Interviewer: The target is a VOC domain-containing protein: MATFDHATPDRCAQLAHALTAAGLTWSENGRKDAPEYLTYTVTDPRGRVWEVSPATNFQIRPSSPAQIWQASCGDLATRTPVLSARKLAEHISDTP

The starting minibinder is: GEPDVLIFLQPIRKKGIPTGLVVLYYPEEGVSRSLEAIADLKKKTITLKPEEPENLEIFEEVVGPENQKMFFSFLYKKLKRQAELEEQ

Predicted structure:
């Protein structure tokens, strides 16, 4: 049975927690009553700015947890795969 | 086992046109195949425009006929919601 995993208030809280735990500075953009369209501006340890946005994960088979976050950094001309909140925060923090 | 392909819906910023991106992501290979999804709010339809022609057939095989109605219904509602939020 197929399901959709997407940004909910709980998923957004998980992202904020993961970013904070990684020591990253962030701000939330958009309307809190539309969490599926919120974005986050994140500053990494080197001062580069990343824009984080949610994707929807259409799961035909249950296999992937909370893998709904993608980040891009204009200064590096890079975009992440869609990742879980923890892996995304780790990626931003660890990018050389 | 584990799925060989993941399916993501991502927003696209396109002025006045409710548009999204359907991404087929193959984690083992680290590659993606994409299709642009455009909603016609008057006709209540979705048009898929694959980045490469073969992506449409691949999408149909991956999603399967049993899931297509649910997928397109959700996608239409998501793009309609996106357009409504952009008007505010």
């Amino acid at each position: 049975m197929a399901t959709f995993d997407h940004a909910t208030p709980d998923r957004c809280a998980q992202l904020a927690h993961a970013l904070t735990a990684a020591g990253l500075t962030w701000s939330e953009n958009g309307r809190k009553d539309a969490p599926e369209y919120l974005t986050y501006t994140v500053t990494d340890p080197r001062g580069r700015v990343w824009e984080v946005s949610p994707a929807t994960n259409f799961q035909i088979r249950p296999s992937s947890p909370a893998q709904i976050w993608q980040a891009s950094c204009g200064d590096l001309a890079t975009r992440t795969p869609v990742l879980s909140a923890r892996k995304l925060a780790e990626h931003i923090s660890d990018t050389p | 086992g584990e799925p060989d392909v993941l399916i993501f819906l991502q927003p696209i910023r396109k002025k006045g046109i409710p548009t999204g991106l359907v991404v087929l992501y193959y984690p083992e290979e680290g590659v993606s195949r994409s299709l642009e999804a455009i909603a016609d709010l008057k006709k209540k339809t979705i048009t898929l425009k694959p980045e490469e022609p073969e992506n449409l057939e691949i999408f149909e095989e991956v999603v399967g006929p049993e899931n297509q109605k649910m997928f397109f219904s959700f996608l239409y509602k998501k793009l309609k919601r996106q357009a409504e939020l952009e008007e505010q």

Designer: All structures and binding outcomes here are computed predictions, not measurements.

Interviewer: With the starting design as the reference, is the K78L, Q82R variant a stronger binder?

Designer: No, it's predicted to be far weaker. In the binder's second helix, Lys78 hydrogen-bonds to target Thr56. Leucine cannot, and lies against target Glu36 and Tyr37, while binder Arg82 adds a backbone hydrogen bond with Tyr37. The lost Thr56 bond may matter, but neither edit is isolated.

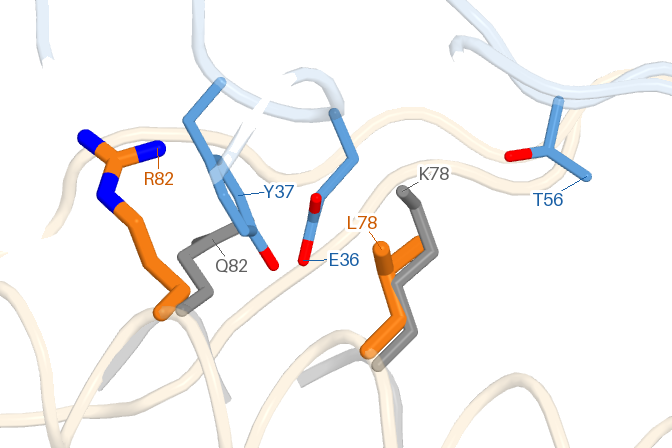
K78L and Q82R, with old side chains gray, new ones orange, and target Glu36, Tyr37 and Thr56 blue. These views use one predicted model apiece and draw its polar contacts as dashes; the discussion ignores those that don't recur across predictions.

Interviewer: How does I7F alter the interaction?

Designer: It leaves predicted binding about the same. Binder Ile7, in the first strand, pairs its backbone with target Phe58. Phe7 pairs with target Thr56 instead, and binder Val5 takes over at Phe58, apparently an even trade.

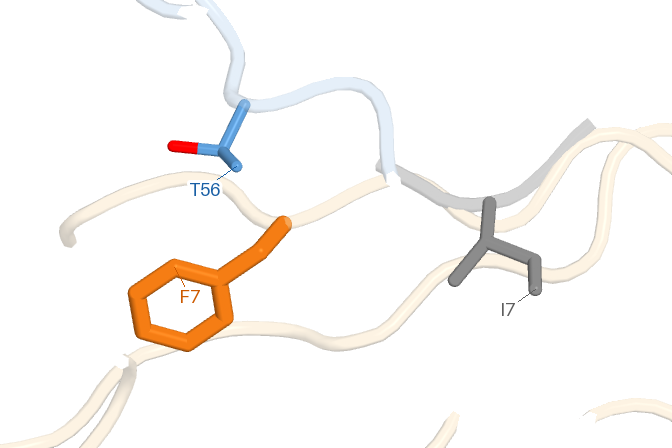
I7F beside target Thr56, with the old binder laid onto the new pose.

Interviewer: What is the expected effect of G30K with K77E?

Designer: They're expected to diminish binding greatly. Neither binder position, in the third strand and second helix respectively, keeps a consistent hold on the target before or after. The binder shifts, but the contacts don't explain the loss.

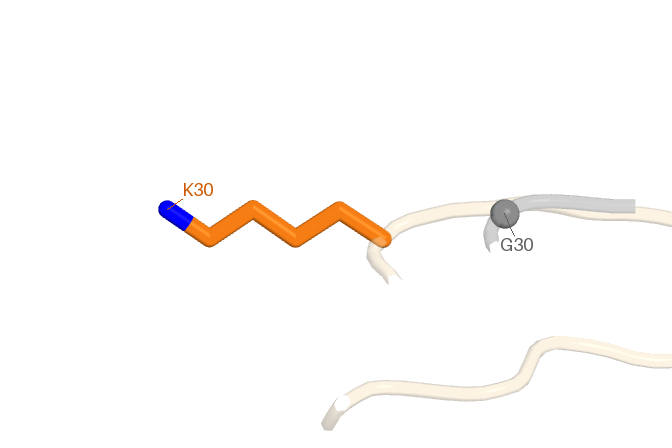
G30K, with no target residue near enough to draw.

Interviewer: Does Y25I with R81Y make a stronger binder?

Designer: No, a weaker one, as modelled. Binder Tyr25, in the second strand, rests on target Pro81, a contact isoleucine loses. Binder Tyr81 still meets target Tyr37 but gives up arginine's salt bridge to target Glu36 and hydrogen bond to the Asp33 backbone. Either edit could be responsible.

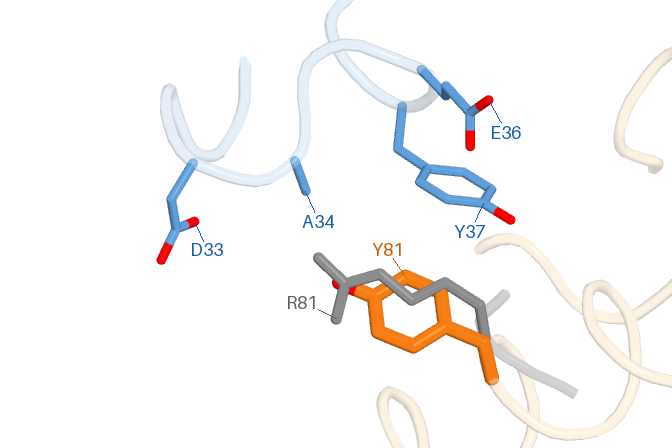
R81Y with target Asp33, Ala34, Glu36 and Tyr37.

Interviewer: How do K78T and R81F alter the interaction?

Designer: The predicted interaction is greatly diminished, and the binder cannot be placed reliably. Threonine is short and phenylalanine uncharged, so they plausibly forfeit the polar links to target Thr56 and Glu36.

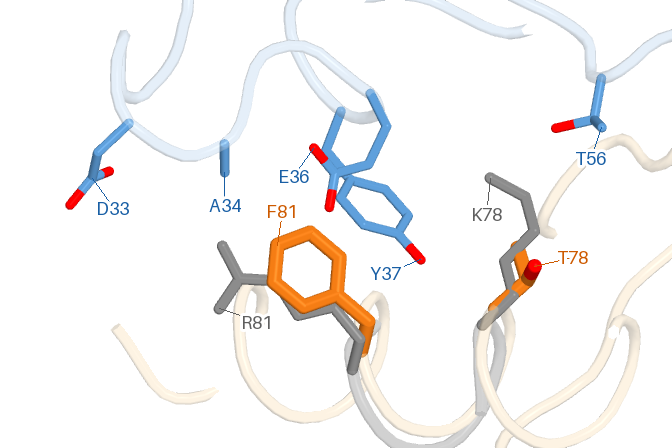
K78T and R81F laid onto the earlier pose, with target Asp33, Ala34, Glu36, Tyr37 and Thr56.

Interviewer: What should I expect from L9H?

Designer: It's expected to enhance binding, and this variant becomes the reference. Binder Leu9 lies against target Thr56 and pairs with its backbone, whereas the more polar His9 only grazes target Ser53. The first strand slides, so binder Val5 replaces Ile7 opposite target Phe58, and binder Glu2 gains a salt bridge to target Arg61. That may help, though I7F produces a similar slide without benefit.

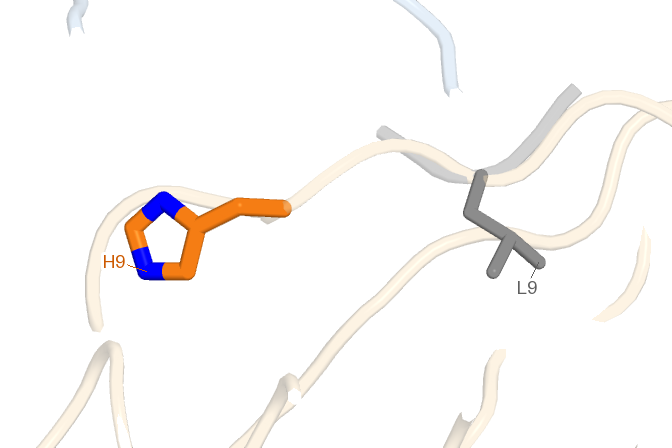
L9H, with the old binder laid onto the new pose and no target residue near enough to draw.

Interviewer: Is the Y25F variant stronger than this new reference?

Designer: No, it's predicted to be weaker. Binder Tyr25 now sits against target Gln67 and Val82. Phenylalanine loses both contacts, and binder Glu2 loses its salt bridge. Only a hydroxyl is removed, suggesting that a polar group helps seat the ring.

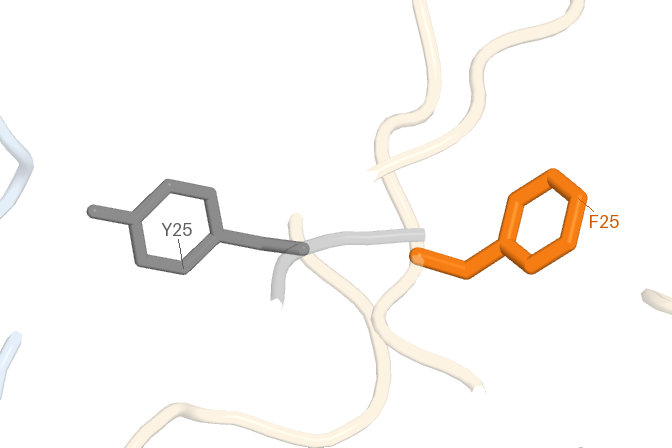
Y25F, with the old binder overlaid on the new pose and no target residue in drawing range.

Interviewer: What does L21Y do to the interaction?

Designer: The computed interaction is essentially unaltered, so the reference stands. At this position in the binder's second strand, leucine and tyrosine both lean on target Arg79. The ring seems to add nothing.

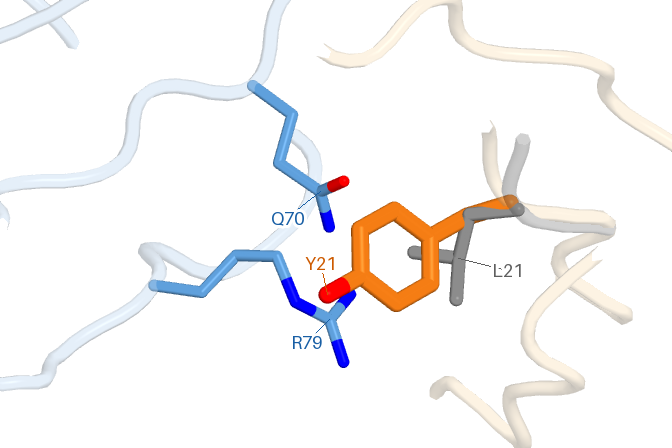
L21Y with target Gln70 and Arg79.

Interviewer: What is the expected effect of D4E with E51K?

Designer: Much weaker predicted binding. Two salt bridges disappear: binder Asp4, in the first strand, to target Arg61, and binder Glu51, in a loop, to target Arg79. The longer Glu4 merely brushes target Asn57, and Lys51 carries the same charge as arginine. Binder Phe8 also loses some packing, so the cost may be shared.

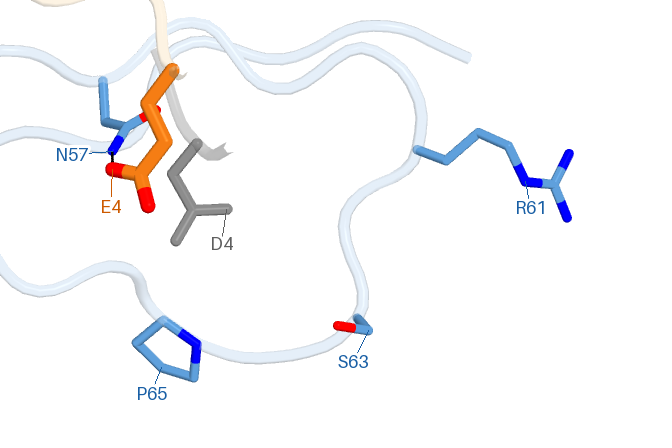
D4E with target Asn57, Arg61, Ser63 and Pro65.

Interviewer: Is the L21Q variant a stronger binder?

Designer: No, it's modelled as weaker. Binder Gln21 keeps leucine's contact with target Arg79 and even adds a hydrogen bond to target Gln70. Perhaps that bond doesn't repay stripping water from an amide, whereas leucine and tyrosine offer more nonpolar surface.

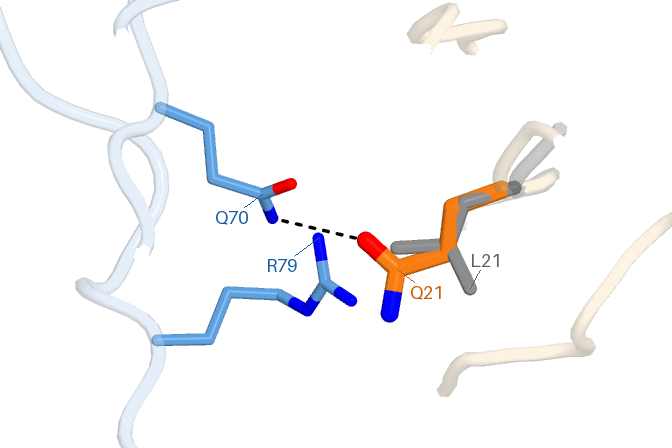
L21Q with target Gln70 and Arg79.

Interviewer: How do Y25F and G30D change the interaction?

Designer: It's sharply diminished in the prediction, with no dependable placement to read contacts from. Y25F alone does less harm, so G30D probably adds to it. Binder Gly30 has no regular target partner, and replacing so flexible a residue might strain the fold.

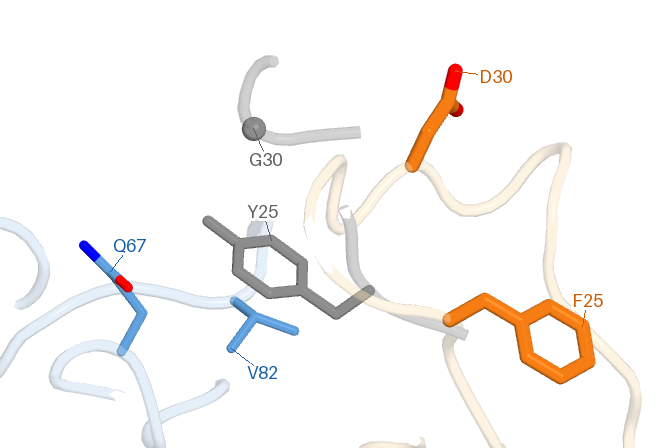
Y25F and G30D laid onto the earlier pose, with target Gln67 and Val82.

Interviewer: What is Y25W expected to do?

Designer: It's expected to diminish binding greatly. Binder Trp25 loses tyrosine's contacts with target Gln67 and Val82, and the first strand's contacts rearrange, with binder Leu6 leaving target Ala55. The double ring may be too bulky here.

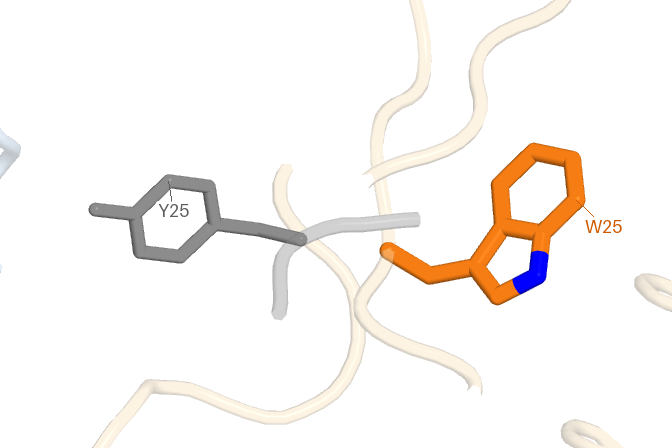
Y25W, with the old binder laid onto the new pose and no target residue close enough to show.

Interviewer: Is the Y25H, S34I variant a stronger binder?

Designer: Yes, it's predicted to be stronger, and both edits join L9H in the reference. Binder His25 retains the packing against target Gln67 and Val82 and adds a hydrogen bond to Gln67, as does binder Pro27 through a backbone bond. In the third strand, binder Ser34 skims target Arg79, while Ile34 has no lasting contact. Histidine offers the more visible explanation, but isoleucine suits strands and could steady the fold, so neither gets sole credit.

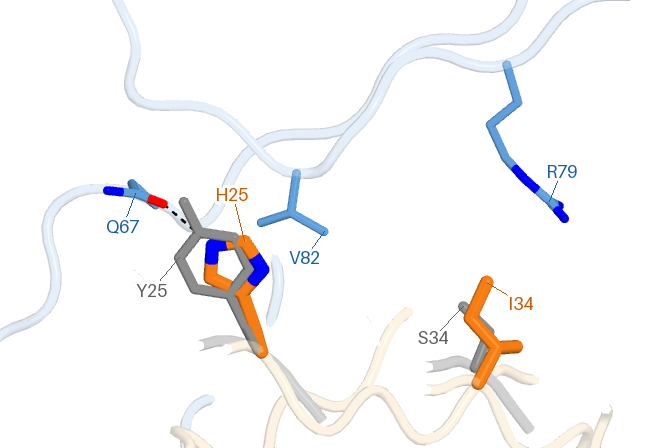
Y25H and S34I with target Gln67, Arg79 and Val82.

Interviewer: How does F8W alter the interaction?

Designer: The modelled interaction is much diminished. Binder Phe8, in the first strand, nestles among target Ser53, Pro54, Ala55, Ile68, Trp69, Gln70 and Val82. Tryptophan loses Ile68, Trp69 and Val82, and the binder's N-terminal bonds to target Arg61 go too. The larger ring probably fits this pocket poorly.

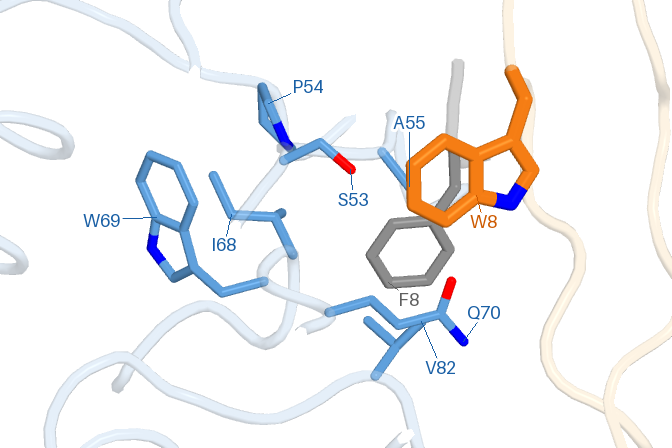
F8W with target Ser53, Pro54, Ala55, Ile68, Trp69, Gln70 and Val82.

Interviewer: What effect is expected from D4E with Q82K?

Designer: They're expected to diminish binding. Binder Glu4 stays against target Pro65 but loses aspartate's salt bridge to target Arg61. Binder Lys82 keeps glutamine's contact with target Tyr37 and adds a hydrogen bond to its backbone. Both D4E variants lose the bridge, hinting that length matters as well as charge, though D4E never appears alone.

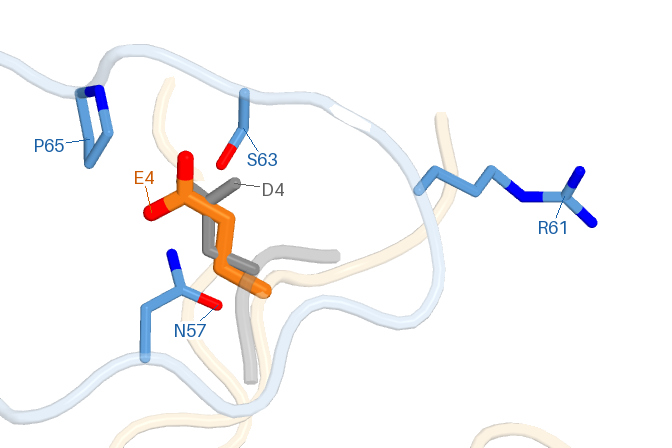
D4E among target Asn57, Arg61, Ser63 and Pro65.

Interviewer: Does H25F with Q82K bind more strongly?

Designer: No, more weakly, by prediction. Binder Phe25 still touches target Gln67 and Val82, but the hydrogen bonds to Gln67 from binder positions 25 and 27 vanish. Binder Lys82 again bonds to the backbone of target Tyr37. This fits a preference for a polar ring at 25, although Q82K may contribute.

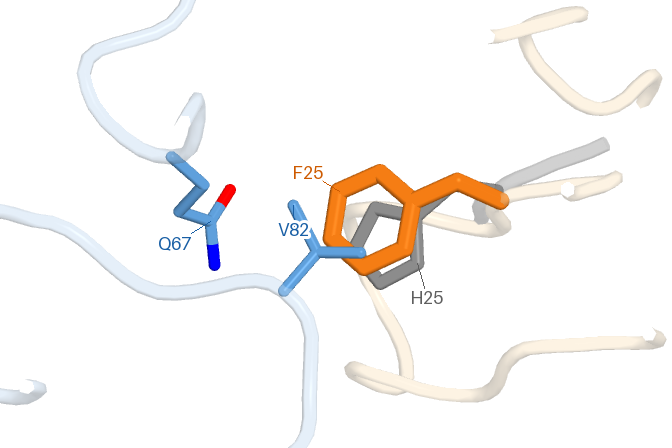
H25F with target Gln67 and Val82.

Interviewer: Which design is best overall?

Designer: The one carrying L9H, Y25H and S34I, predicted to bind far better than the start: GEPDVLIFHQPIRKKGIPTGLVVLHYPEEGVSRILEAIADLKKKTITLKPEEPENLEIFEEVVGPENQKMFFSFLYKKLKRQAELEEQ

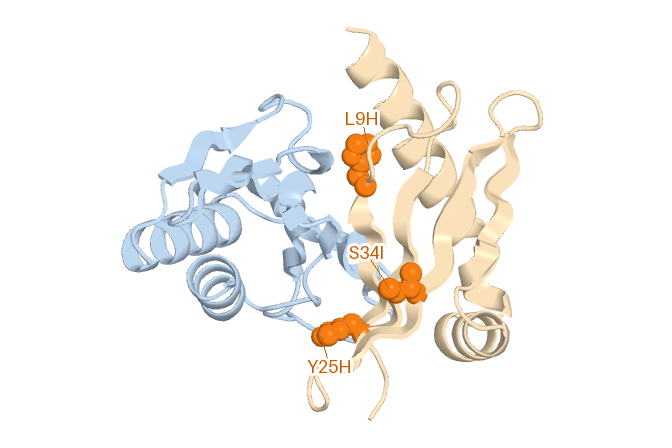
The final complex, with the target pale blue, the binder pale orange, and the L9H, Y25H and S34I side chains as orange spheres.

Interviewer: What does this target want from a binder?

Designer: The predictions favor a first strand whose Val5 and Ile7 pair with the backbone of target Phe58 and Thr56, with histidine preferred over leucine at binder position 9. Binder Phe8 fills the neighboring pocket, and Asp4 bridges to target Arg61. On the binder's second strand, they favor leucine or tyrosine at 21 against target Arg79, and a compact polar ring at 25 beside target Gln67, with histidine, accompanied by Ile34, faring best.

In the favored design, the second helix lays Met70, Phe71 and Phe74 over the hydrophobic patch around target Phe4 and Phe58. Binder Lys78, Arg81 and Gln82 surround target Tyr37, with Arg81 bridging to target Glu36.

The predictions disfavor tryptophan at binder position 8 or 25, phenylalanine at 25 and glutamine at 21. Less certainly, because those edits come in pairs, they disfavor replacing binder Asp4, Gly30, Glu51, Lys78 or Arg81.